User: The target is a DUF5953 family protein from Archangiaceae.

Target sequence: MTATSRSLSLVAYAPALTRDDGRPLTIVHGMERAFPGLHLGWMISEEGQRIPLQERDAFVSRERKDGGFPLLRNGDDRFRVTVTGWERPAGTSPGGQAQFEVHANLPLNVGGMAAADVLEAVGEGARAFWGHVDPGGRSTP

Starting binder: MSEPELESITLRTKAKGDKVETILTVKTKDGTERTKTRTEPAPPEYLRLVKRFERFIPAVVSFR

Structure prediction before any mutation:
Amino acid sequence: MTATSRSLSLVAYAPALTRDDGRPLTIVHGMERAFPGLHLGWMISEEGQRIPLQERDAFVSRERKDGGFPLLRNGDDRFRVTVTGWERPAGTSPGGQAQFEVHANLPLNVGGMAAADVLEAVGEGARAFWGHVDPGGRSTP
Amino acid sequence: MSEPELESITLRTKAKGDKVETILTVKTKDGTERTKTRTEPAPPEYLRLVKRFERFIPAVVSFR
């Protein structure tokens, strides 16, 4: 159902991932610390199915889909939080340098201060040089 | 508890010598703006990236 689904859209831009980069796991842990009660223990399949992860930390540390990490979410459909990341190659990135983009969505009702805490944690975990959170009603992916 | 509607939250960096200043800004639709700043030493490669990105911020906005 696509009823009124207003969310906060978070994006952060960071240096490109390396082969054994720990930042994806640090980002996930940072989000969970920044928002108590959040557990990003599910992935979303290409068909949109929520799949529980038995070894979430190991999965996030090893999986490099599209030069980033898979789309993760929490287990609550009424308070949905998602996060993913991908590499933007040098040929398509600003400044000609490969970059790592982190994208997350938060429920609109988390409040601005909670969203700021999450962006700070994501930024620190990713070593982001730029990022923002906006209400999701202004752009369509 | 009466909280104004969120307009945006941004995180920016600036190179300052051998350090990077990270600036987190929260804006609400009532015109309130709050800022948190952190400055830390940074490796030269990260400093170069921050300096390059500072010149291309408008282009980054257009990628989405």

All structures and binding effects here come from a computer model rather than from measurement.

The first trial makes I9H and L11Q in the binder's first strand. I9 touches target G112, A115, A116 and V133, and L11 touches L119, W130 and G131. What happens?

Reply: Predicted affinity falls sharply, and the model finds no reliable binding position. Polar side chains probably suit this nonpolar patch poorly, though either substitution could be responsible.

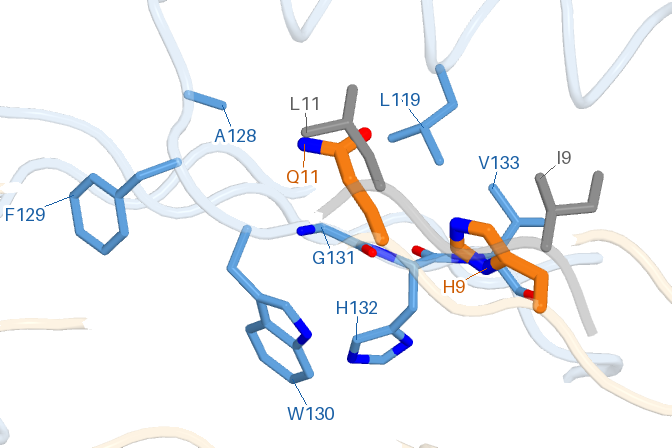
I9H and L11Q overlaid on the earlier pose near target L119, W130 and V133, with old side chains gray, new ones orange and target residues blue. In every panel, a dashed line is a polar contact in that particular model; the text goes by what most predictions agree on, which may be fewer bonds.

User: Next are V60L and F63Y, near the binder's end. Both old residues touch target P94, and V60 also meets W130.

Reply: The calculation shows little change. L60 adds target F129 while Y63 has no lasting contact, so the effects may be small or may cancel.

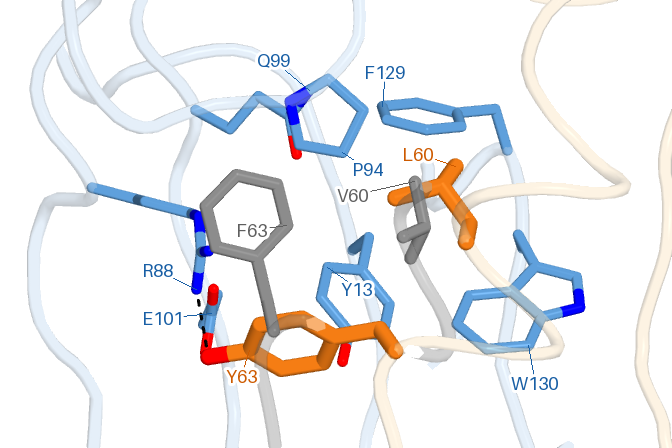
V60L and F63Y near target P94, F129 and W130.

User: What about E7L and F53L? E7 grazes target D134 and P135, while F53, in the first helix, lies against F129 and W130.

Reply: Predicted affinity holds steady. L7 grazes target P135, and L53 keeps only F129. A ring at position 53 appears dispensable.

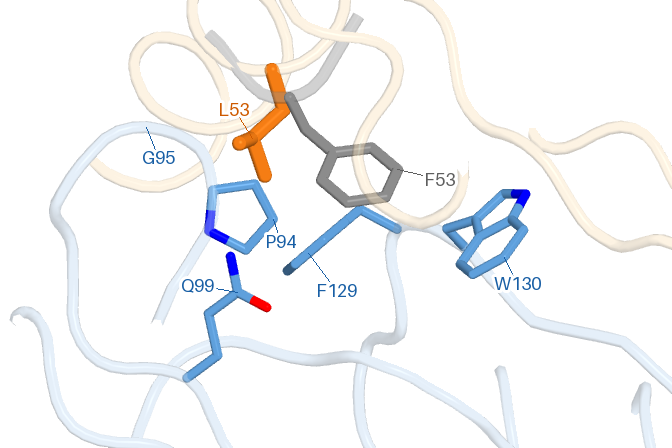
F53L beside target F129 and W130.

User: Now I9V and V60K. I9 sits against the target helix at G112, A115 and A116 and pairs backbones with V133, while V60 touches P94 and W130.

Reply: The pair is favored by the calculation and becomes the parent sequence. V9 keeps the backbone pairing and touches target A116, L119 and V133. K60 makes no stable contact, and binder F53 gains target Y13. The smaller valine may fit better between helix and strand, but its effect is not isolated.

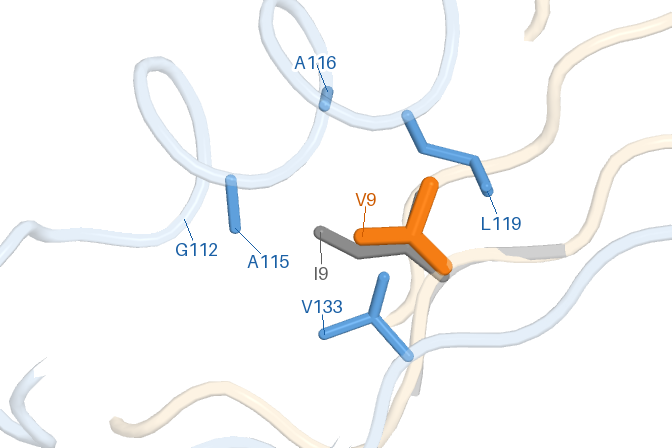
I9V among target A116, L119 and V133.

User: How do L11E and F53R fare? L11 contacts target L119, W130 and G131, and F53 contacts Y13, P94, F129 and W130.

Reply: They are strongly disfavored by the calculation. The binder shifts, E11 loses target W130, and R53 retains only F129. Placing charges against these nonpolar surfaces is probably costly, despite a new salt bridge from binder K36 to target D117.

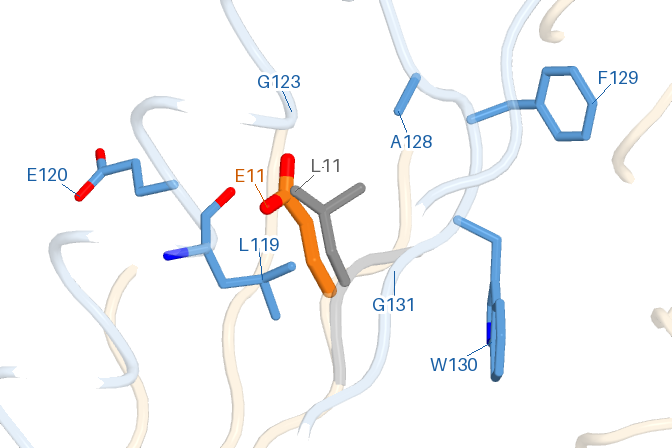
L11E near target L119, W130 and G131.

User: Then come R52E and I57N. Helix residue R52 rests on target Q97, and loop residue I57 has no regular partner.

Reply: Predicted affinity is essentially unchanged. E52 only brushes target Q97 and N57 stays free, suggesting that the positive charge at 52 matters little.

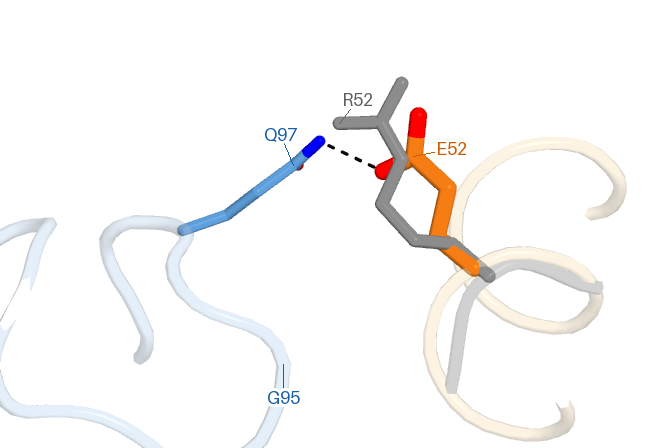
R52E near target G95 and Q97.

User: And R38D with L49Y? R38, in the third strand, forms a salt bridge with target E124. L49, in the first helix, touches P15 and F129.

Reply: Predicted affinity rises, and both substitutions join the parent sequence. D38 gives up the salt bridge. Y49 keeps the leucine's contacts, adds target Q97 and hydrogen bonds to the backbones of A16 and A98. A ring tipped with a hydroxyl can both cover nonpolar surface and reach backbone groups, which plausibly explains the gain, though R38D may contribute.

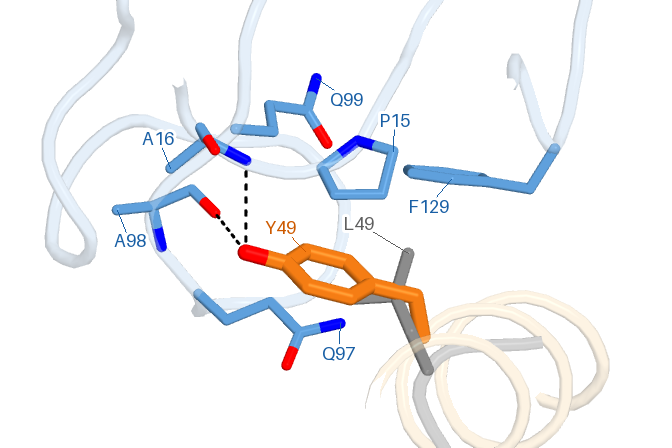
L49Y among target P15, A16, Q97, A98 and F129.

User: What of R12A and I57N? Strand residue R12 brushes target F129 and W130, and I57 has no lasting contact.

Reply: The calculation is indifferent. A12 brushes the same residues, so the long arginine seems unnecessary. N57 hydrogen bonds to the backbone of target P94 without evident benefit.

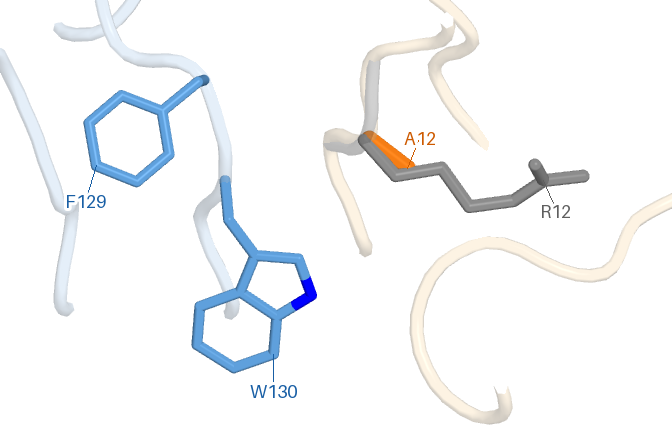
R12A beside target F129 and W130.

User: The next trial makes T13V and F56A. Strand residue T13 touches target F129 and hydrogen bonds to its backbone, while F56 lies on P94.

Reply: Predicted affinity falls. V13 touches target F129 and pairs backbones with it, and A56 still meets P94, but binder Y49 loses its bond to target A16. The missing threonine hydroxyl or the missing ring could each account for the drop.

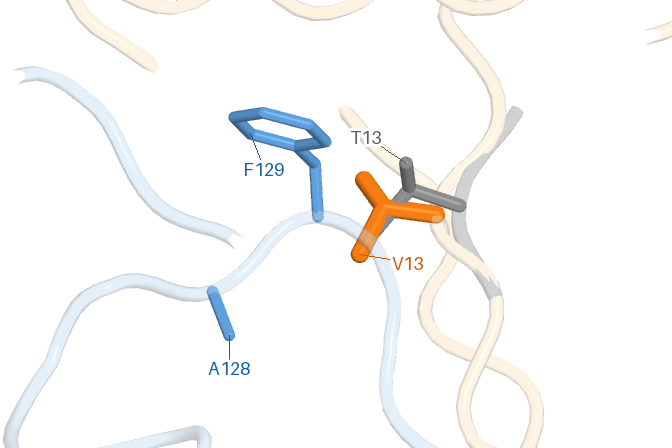
T13V beside target A128 and F129.

User: What do F53Y and F63Y do? F53 touches target Y13, F129 and W130, while F63 now has no stable partner.

Reply: Predicted affinity stays level. Y53 keeps only target F129, and Y63 grazes H132. As with leucine, position 53 seems to tolerate an uncharged replacement.

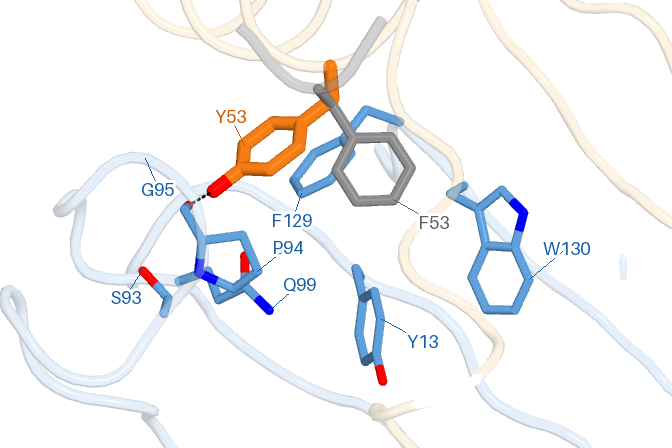
F53Y near target Y13, F129 and W130.

User: Now P58I and S62Y, in the second helix. Both old residues lightly touch target W130, and S62 also grazes V11.

Reply: The calculation registers no real difference. Neither larger side chain settles on the target, so this helix probably contributes little.

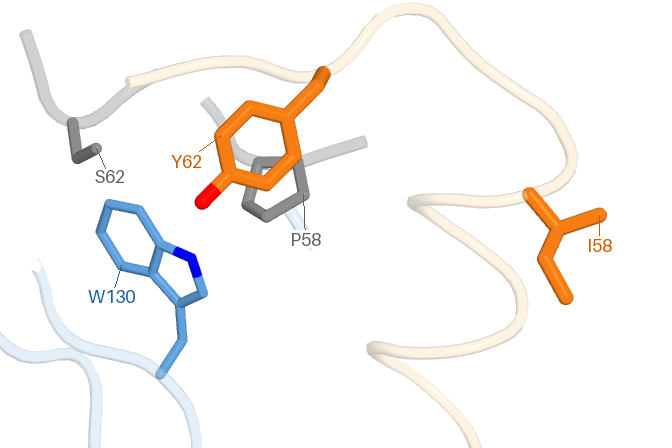
P58I and S62Y near target W130, with the old binder overlaid on the new pose.

User: How about Y46I and F63Y? Y46, in the first helix, touches target P15, R127 and F129 and hydrogen bonds to the A128 backbone. F63 lacks a steady contact.

Reply: This pair is disfavored by the calculation. I46 merely grazes target R127, Y63 brushes H132, and binder Y49 loses both backbone bonds. Since F63Y appeared in two neutral trials, Y46I is the likelier cause. The two tyrosines may support each other.

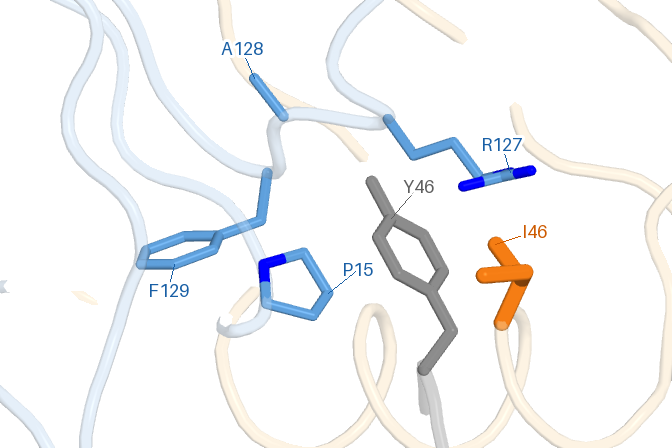
Y46I near target P15, R127, A128 and F129.

User: Next, L6F and L11E. Loop residue L6 contacts target L8 and G112, and L11 sits against L119, W130 and G131.

Reply: Predicted affinity falls steeply, with no dependable placement of the binder. Burying glutamate at 11 is again the likely problem, although L6F may add to it.

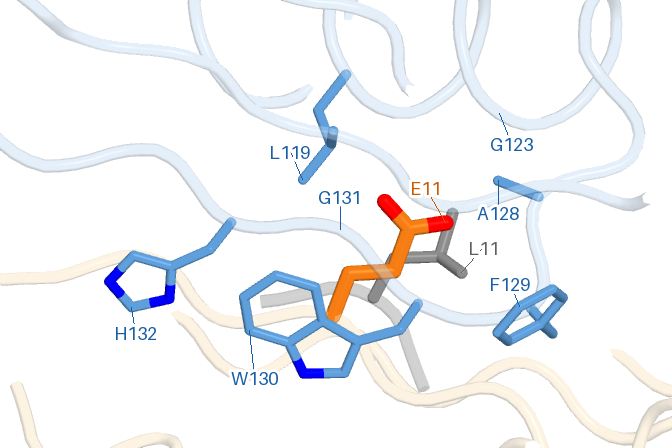
L11E overlaid on the earlier pose near target L119, W130 and G131.

User: What follows from V9M and T13V? V9 touches target A116, L119 and V133, and T13 touches and hydrogen bonds to F129.

Reply: Predicted affinity falls. M9 also reaches target G112 and A115, and V13 pairs backbones with F129. However, the binder shifts, its T10 loses a hydrogen bond to target H132, and its L11 leaves W130. Methionine may crowd the site, or the lost hydroxyl may matter.

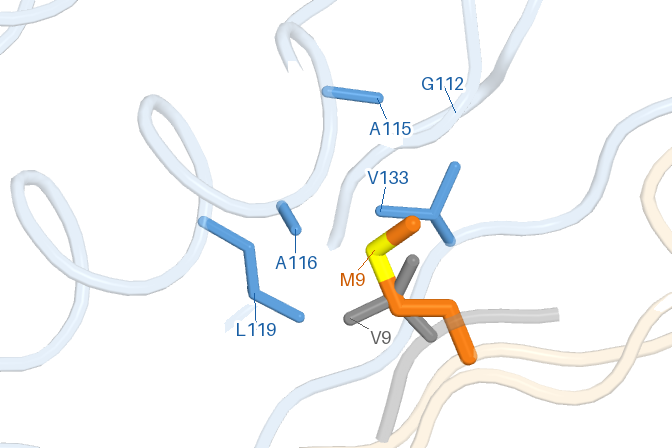
V9M among target G112, A115, A116, L119 and V133.

User: And L11I with V26P? L11 contacts target L119, W130 and G131, while V26, in the second strand, just brushes A116.

Reply: The calculation strongly disfavors them. I11 keeps its backbone bond to target G131 but loses W130, and P26 still brushes A116. Isoleucine's branching may fit poorly, and proline, lacking a backbone NH, may disrupt the binder's sheet. The two effects cannot be separated.

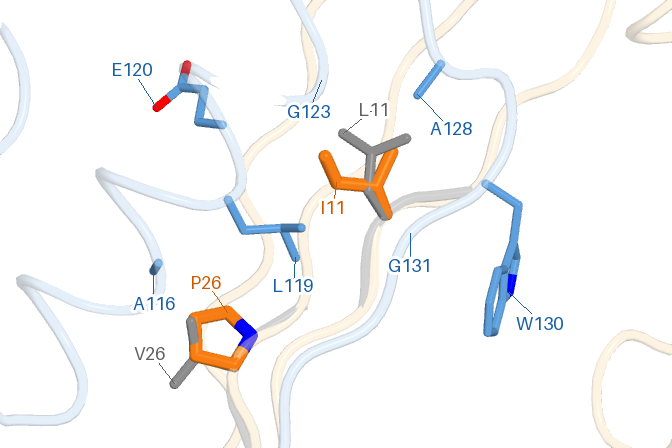
L11I and V26P near target A116, L119 and W130.

User: Consider V9M with R52N. V9 lies against target A116, L119 and V133, and R52 against Q97.

Reply: Predicted affinity falls. M9 adds target A115 and a backbone hydrogen bond with H132, while N52 hydrogen bonds to Q97, so the contacts don't explain the decline. With R52E tolerated earlier and both V9M trials disfavored, methionine is the stronger suspect.

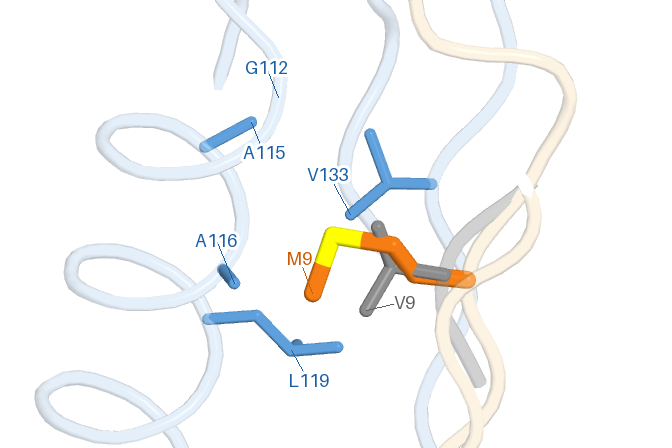
V9M near target A115, A116, L119 and V133.

User: Which design is best overall, and what does this target want?

Reply: The best carries I9V, V60K, R38D and L49Y. Its interface is confidently modelled, and its predicted affinity is far above the starting design's.

Final binder: MSEPELESVTLRTKAKGDKVETILTVKTKDGTERTKTDTEPAPPEYLRYVKRFERFIPAKVSFR

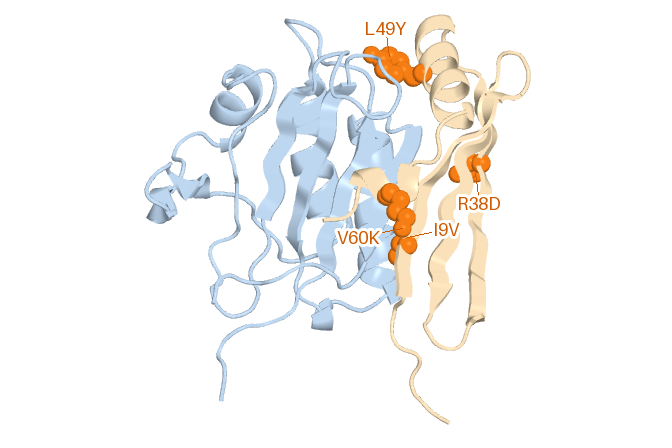
The final complex, with target pale blue, binder pale orange and side chains that differ from the start as orange spheres.

The predictions favor a binder strand that hydrogen bonds along target F129 to V133. It carries a compact nonpolar valine at 9, leucine at 11 against target L119 and W130, and probably threonine at 13. They also favor tyrosines at binder 46 and 49, which cover target P15 and F129 and bond to nearby backbone. Binder 53 accepts phenylalanine, leucine or tyrosine, while 12, 57, 58 and 60 through 63 appear permissive where tested.

The predictions argue against polar or charged residues at 9 and 11, methionine at 9, removing the tyrosine at 46, and possibly arginine at 53 or proline at 26. Because every substitution came paired with another, these preferences for single positions remain inferences.